# An antibody interface with an SMI1/KNR4 family protein

The target was an SMI1/KNR4 family protein from Capnocytophaga sputigena.

Target sequence: MNYLKKLQQSDEFEYCEGATAEEIQIVETSLGVLLPKAYVKFLNECGSCNFGDTYINGVYKEDGTLSYPVVELTKQLREELNVPDDFLVLNYEINEYLILYKVSKNRYSQRFKSI

Starting antibody Fv, numbered sequentially along each chain: VH: EVQLVQSGAEVKKPGASVKVSCKASGYISSKDSSYWVRQAPGQGLEWIGEIDLEDLETNFNEKFKSRATLTVDTSTSTAYLELSSLRSEDTAVYYCARIHLRVYWGQGTLVTVSS VL: DIQMTQSPSSLSASVGDRVTITCKASQNIDDDLAWFQQKPGKAPKGLIRSGDILLSGVPSRFSGSGSGTDFTLTISSLQPEDFATYYCQQFYSDTYTFGQGTKVEIK

All structures here, and all judgments of binding drawn from them, were computed rather than measured.

## The heavy-chain CDR-H3 loop

The first candidate carried heavy-chain V103K, and predicted affinity fell. Val103 had packed against the target's Tyr108 and hydrogen-bonded to it through the backbone. With lysine, the complex could not be modelled reliably. A long, charged side chain may fit poorly beside that ring, and the starting design remained the parent.

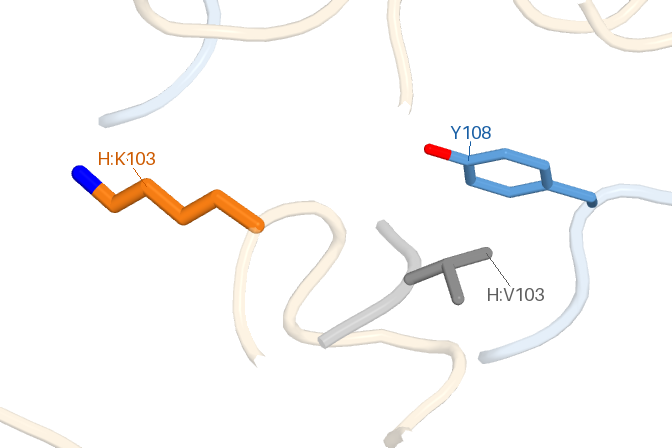
Heavy-chain V103K near target Tyr108, overlaid on the parent's pose, with the old side chain gray, the new one orange and target residues blue. Throughout, dashed lines are the polar contacts of just the one model drawn; only those that persist from model to model count as bonds in the text.

With heavy-chain R102Y, predicted affinity rose. Arg102 had hydrogen-bonded to the target's Gln25 and lain against both Gln25 and Tyr108. Tyrosine kept the Gln25 packing and formed a hydrogen bond to Glu28 in the same helix. The antibody also shifted, giving up a few contacts elsewhere, so the gain may reflect the whole new arrangement. This candidate became the parent.

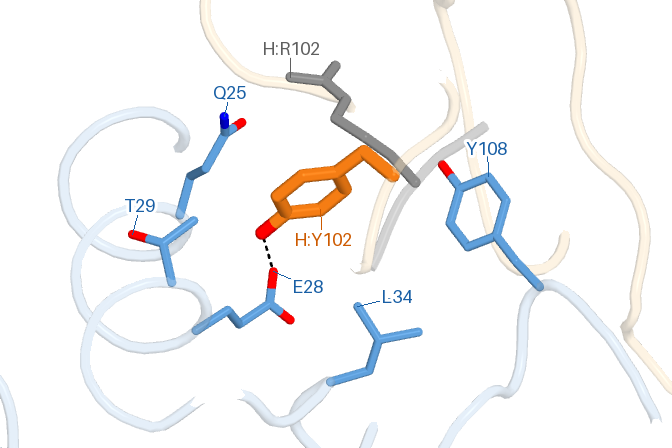
Heavy-chain R102Y with target Gln25, Glu28 and Tyr108.

Predicted affinity fell sharply when heavy-chain Y102Q followed. Glutamine can donate hydrogen bonds, but it is shorter than tyrosine and has no ring to lay against the target's Gln25. No dependable binding position emerged, suggesting that polarity alone was insufficient. Tyr102 stayed.

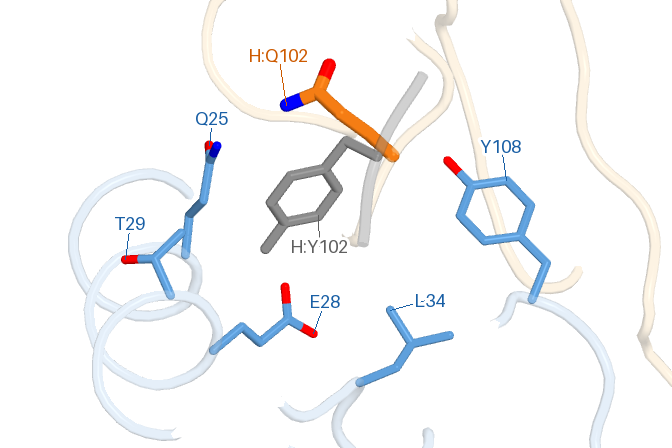
Heavy-chain Y102Q beside target Gln25 and Glu28.

## CDR-H2 and the light-chain loops

Heavy-chain E54Y combined with light-chain L55I/S93A produced a large fall in predicted affinity. Heavy-chain Glu54 had formed a salt bridge with the target's Lys113, which neutral tyrosine cannot do. Light-chain Leu55 had only grazed target Ala21 and Tyr108, and light-chain Ser93 had no consistent contact. Losing the charge pair was a plausible cause, but the model was too uncertain to separate the three replacements, and none was kept.

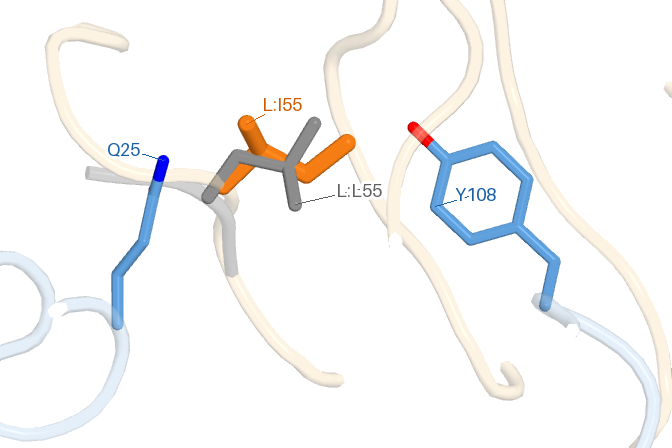
Light-chain L55I near target Gln25 and Tyr108.

## Heavy-chain position 102 and its surroundings

Heavy-chain Y102V made predicted affinity fall steeply, leaving the antibody's placement uncertain. Valine is short and branched. It probably could not cover the target's Gln25 as the ring had, and it had no side-chain donor for Glu28.

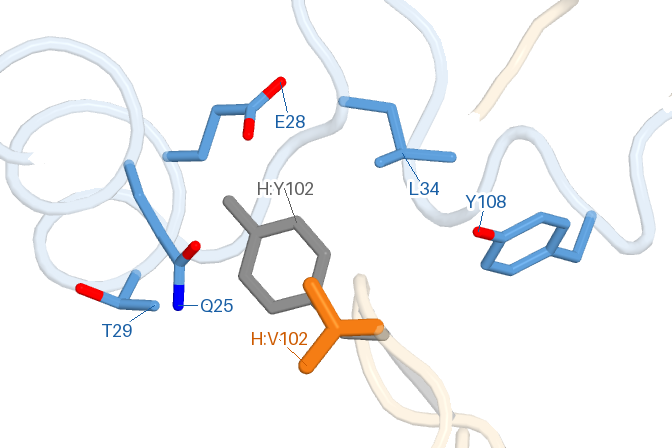
Heavy-chain Y102V facing target Gln25, Glu28 and Thr29.

The next candidate, heavy-chain Y102M, also fell far below the parent in predicted affinity. Methionine offered more length and flexibility than valine, but still no substitute for the hydrogen bond to the target's Glu28. It yielded no trustworthy complex.

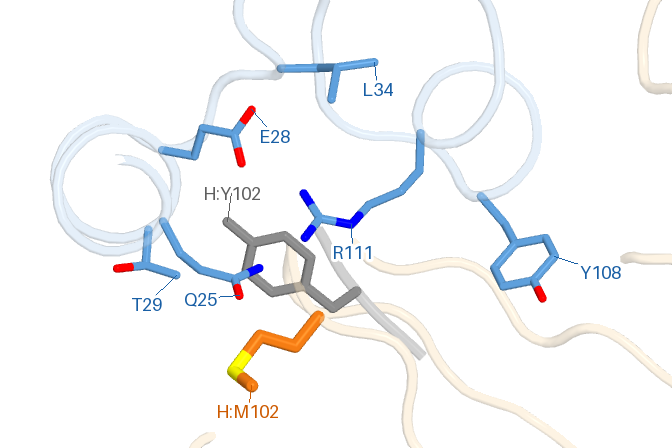
Heavy-chain Y102M among target Gln25, Glu28 and Leu34.

For heavy-chain Y102W, the fall in predicted affinity was again large, and the binding geometry was unresolved. Tryptophan is aromatic and can donate a hydrogen bond, but it is bulkier than tyrosine and its donor points elsewhere. The target's Gln25 and Glu28 apparently favored a particular shape as well as a particular chemistry.

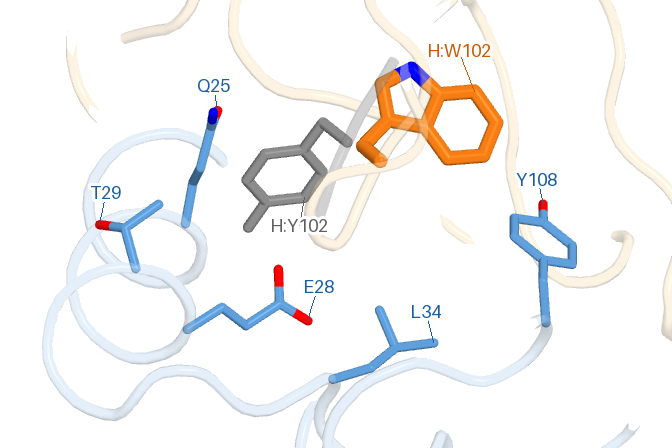
Heavy-chain Y102W with target Gln25, Glu28 and Tyr108.

Predicted affinity fell a long way with heavy-chain K31N/Y102R plus light-chain Y96H. Heavy-chain Lys31 had sat near the like charge of the target's Lys105, and light-chain Tyr96 had just brushed target Arg111. Asparagine would remove that repulsion, while restoring heavy-chain Arg102 undid an earlier gain. Without a reliable structure, the contributions could not be untangled, and the Tyr102 parent stood.

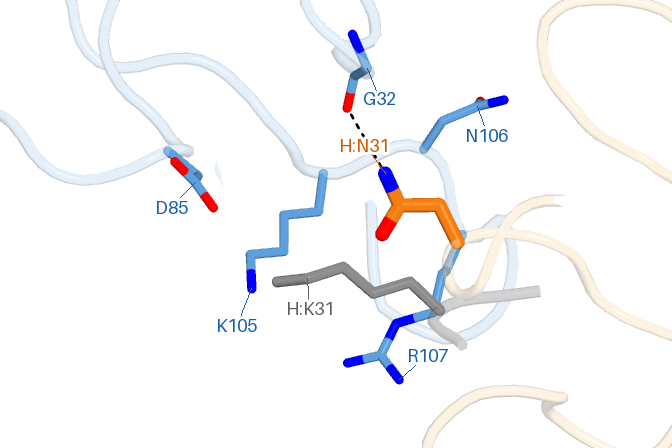
Heavy-chain K31N near target Lys105, Asn106 and Arg107.

## The light-chain framework and adjoining loops

Light-chain R49S caused predicted affinity to fall sharply. Although part of the framework, Arg49 had formed a salt bridge with the target's Glu28 and packed against Leu34 and Tyr108. Serine has neither the charge nor the reach for those roles, which probably explains why the model found no convincing arrangement.

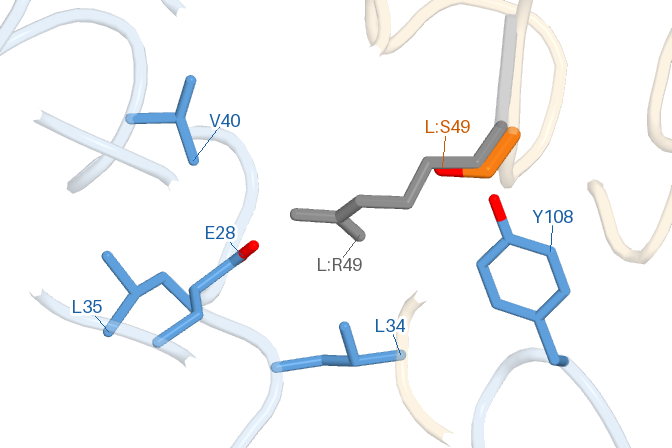
Light-chain R49S, overlaid on the parent's pose, with target Glu28, Leu34 and Tyr108.

A large fall in predicted affinity also followed light-chain L54F in CDR-L2. Leu54 had made only glancing contact with the target's Ala21, so the contacts did not explain why the modelled complex became unreliable. Leucine was retained.

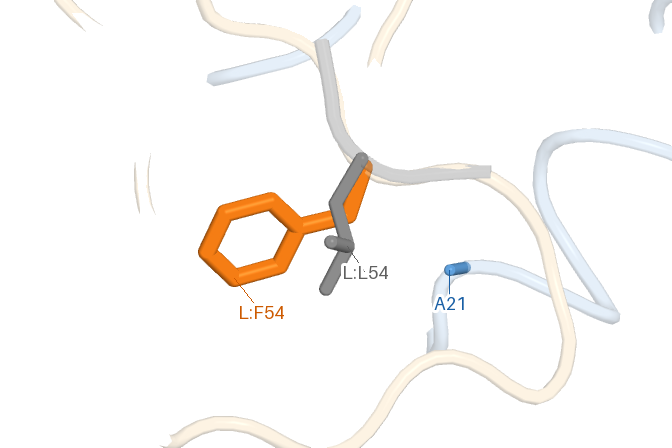
Light-chain L54F beside target Ala21.

With light-chain D32Q/R49K/F91S, predicted affinity fell heavily and the antibody could not be placed with confidence. Asp32 had scarcely met the target's Gln110, Arg49 had paired with target Glu28, and Phe91 had rested against target Tyr108. Lysine preserved the positive charge but not arginine's flat, multiply hydrogen-bonding tip, while serine removed an aromatic surface. Either could have mattered, but no replacement was isolated, and all three were discarded.

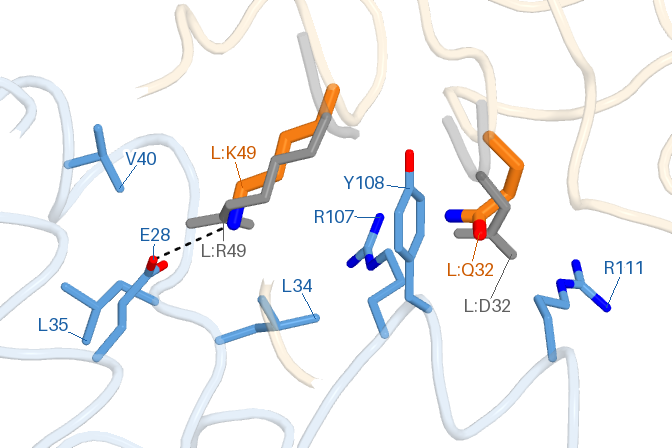
Light-chain D32Q/R49K with target Glu28, Leu34, Tyr108 and Arg111.

## The tip of CDR-H3

Heavy-chain L101N brought a steep fall in predicted affinity. Leu101 had nestled against the target's Thr29, Gly32 and Val33, where a helix gives way to a loop. Asparagine is similar in shape but polar, and burying its amide there would probably be costly. No well-defined complex was obtained.

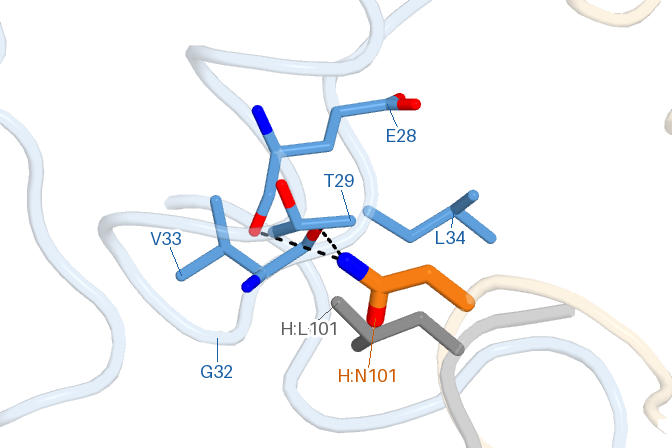
Heavy-chain L101N against target Thr29, Gly32 and Val33.

## Charged positions in and beside CDR-L2

Predicted affinity fell markedly for light-chain D52P, whose placement on the target was left in doubt. Asp52 had formed a salt bridge with the target's Lys37. Proline removes that charge and also constrains the backbone, so either lost attraction or a distorted loop could have been responsible.

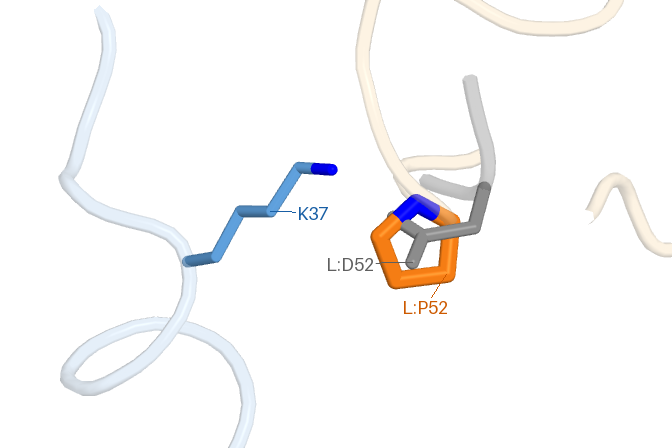
Light-chain D52P, overlaid on the parent's pose, near target Lys37.

Under light-chain R49L, predicted affinity fell, though less severely than with serine. Leucine might preserve some packing against the target's Leu34 and Tyr108, but it cannot pair with Glu28. That reading was tentative because the structure was again uncertain. The parent still differed from the start only by heavy-chain R102Y.

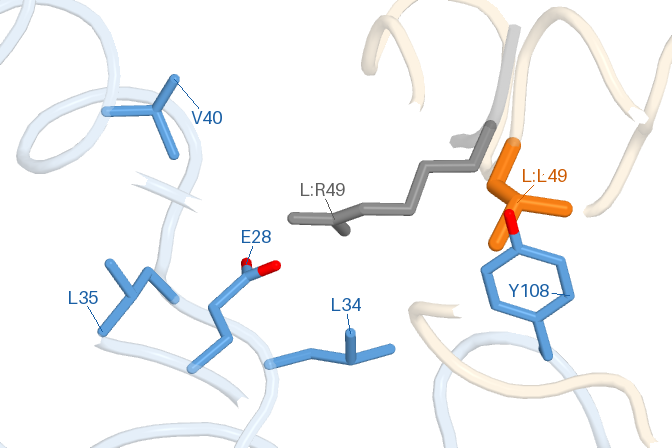
Light-chain R49L, overlaid on the parent's pose, with target Glu28, Leu34 and Tyr108.

## Heavy-chain contacts along the target's Asn106–Phe112 loop

With heavy-chain I99Q in CDR-H3, predicted affinity rose sharply. Ile99 had simply packed against the target's Tyr108. Glutamine lay against target Arg107 and hydrogen-bonded to the backbone of Tyr108 and Ser109, as well as to the Ser109 side chain. An amide can both donate and accept hydrogen bonds, so it probably satisfied polar groups in this loop that isoleucine could not.

Elsewhere, heavy-chain Asp32 gained a backbone hydrogen bond to target Arg107, and light-chain Asp32 gained a salt bridge with target Lys105. This candidate became the parent.

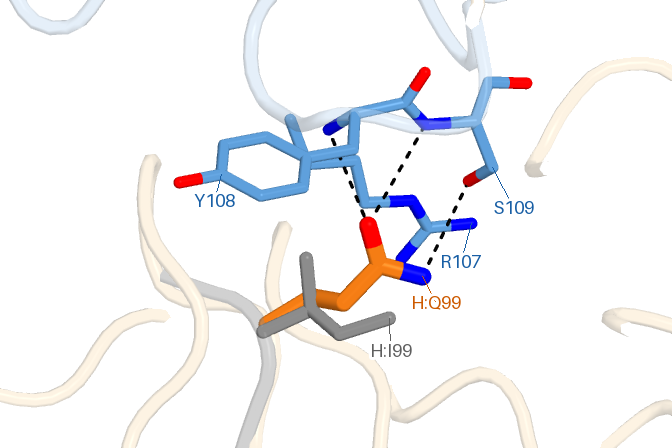
Heavy-chain I99Q with target Arg107, Tyr108 and Ser109.

Heavy-chain L101M made predicted affinity fall. Leucine had packed against the target's Thr29, Gly32, Val33 and Asn106. Methionine kept the first two contacts, reached Glu28 and made a backbone-to-backbone hydrogen bond with Asn106, but no longer packed on Val33 or Asn106. Together with the asparagine result, this suggested a preference for a branched, nonpolar side chain. Leu101 stayed.

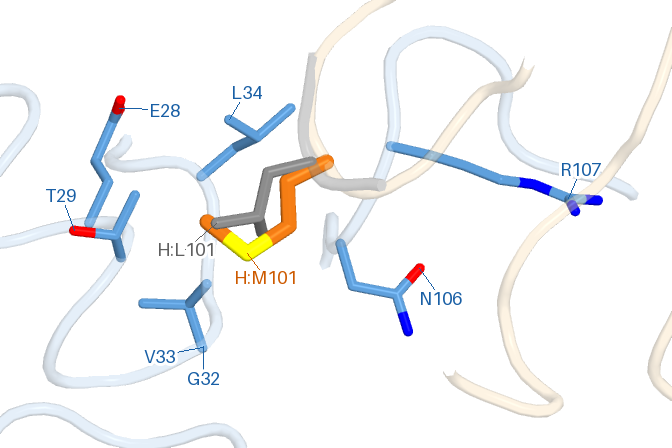
Heavy-chain L101M among target Glu28, Thr29, Gly32, Val33 and Asn106.

Predicted affinity rose when heavy-chain D52E was joined with light-chain L54K/S56A. Heavy-chain Asp52 had formed salt bridges with the target's Arg107 and Arg111. The longer glutamate kept the first and packed against Arg111 and Phe112. Light-chain Lys54, like leucine, hardly met target Ala21, while light-chain Ala56 preserved serine's packing on target Glu22 and Gln25.

Light-chain Gly57 also gained a backbone hydrogen bond to target Glu22, while heavy-chain Asp32 lost its bond to target Arg107. No single replacement could be credited, and all three passed into the new parent.

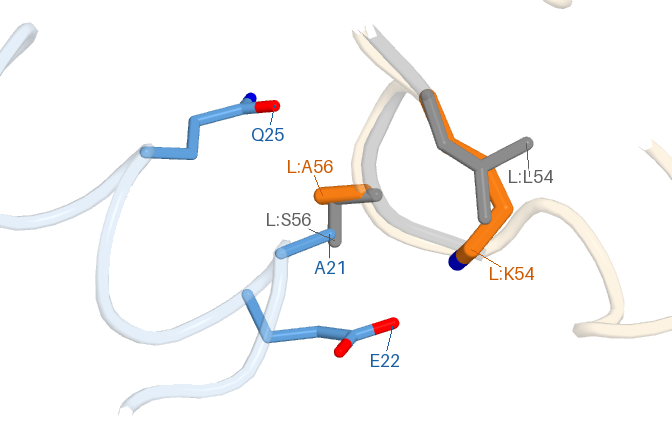
Light-chain L54K/S56A beside target Ala21, Glu22 and Gln25.

## The hydroxyl at heavy-chain position 102

Heavy-chain Y102F led to a large fall in predicted affinity. In this parent, Tyr102 had packed against the target's Gln25, Glu28, Leu34 and Tyr108 and hydrogen-bonded to Glu28. Phenylalanine lacks only the hydroxyl, yet it held no lasting contact with the target. The antibody shifted, gaining some other contacts while heavy-chain Lys31, Glu52 and Gln99 lost interactions with target Arg107. The hydroxyl therefore appeared to anchor the ring and help position the wider interface, and tyrosine was kept.

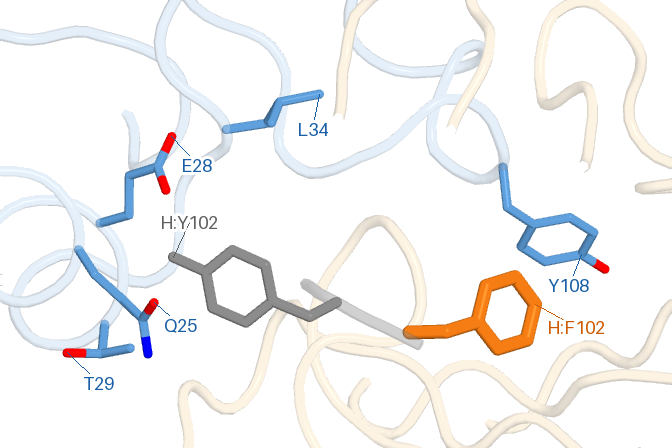
Heavy-chain Y102F with target Gln25, Glu28, Leu34 and Tyr108.

## What the predictions favored

The best design carried heavy-chain D52E/I99Q/R102Y and light-chain L54K/S56A. Its predicted affinity was far above that of the starting antibody, and its interface was modelled with confidence.

Final sequences: VH: EVQLVQSGAEVKKPGASVKVSCKASGYISSKDSSYWVRQAPGQGLEWIGEIELEDLETNFNEKFKSRATLTVDTSTSTAYLELSSLRSEDTAVYYCARQHLYVYWGQGTLVTVSS VL: DIQMTQSPSSLSASVGDRVTITCKASQNIDDDLAWFQQKPGKAPKGLIRSGDIKLAGVPSRFSGSGSGTDFTLTISSLQPEDFATYYCQQFYSDTYTFGQGTKVEIK

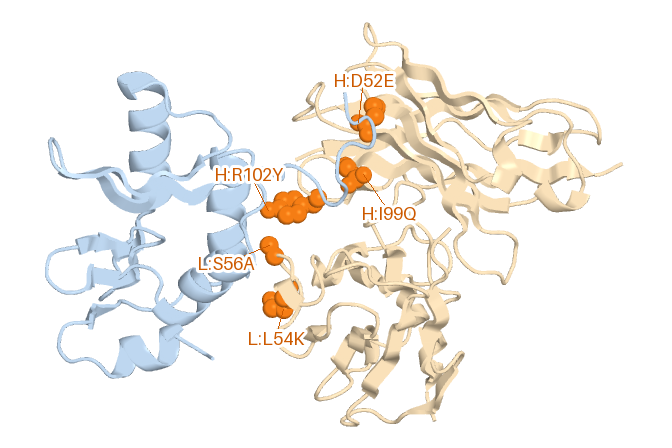
The final complex, with the target pale blue, the antibody pale orange and side chains that differ from the start as orange spheres.

The predictions favored a heavy-chain CDR-H3 with a distinct chemistry at each contact: glutamine at 99 to hydrogen-bond with the target's Tyr108–Ser109 stretch, leucine at 101 against target Thr29, Gly32 and Val33, and tyrosine at 102, with both ring and hydroxyl, for target Gln25 and Glu28. Target Tyr108 was surrounded by largely nonpolar packing that included heavy-chain Val103 and light-chain Phe91.

Complementary charges framed this core. Light-chain Arg49 paired with target Glu28, and light-chain Asp31 and Asp52 with target Lys37. Acidic heavy-chain residues at 52, 54 and 55 met target Arg107 and Arg111, although none of those three was tested alone.

The predictions disfavored lysine at heavy-chain 103, asparagine or methionine at heavy-chain 101, and every alternative tried for heavy-chain Tyr102. In the light chain, they argued against removing the charge and reach of Arg49, introducing proline at 52, or placing phenylalanine at 54.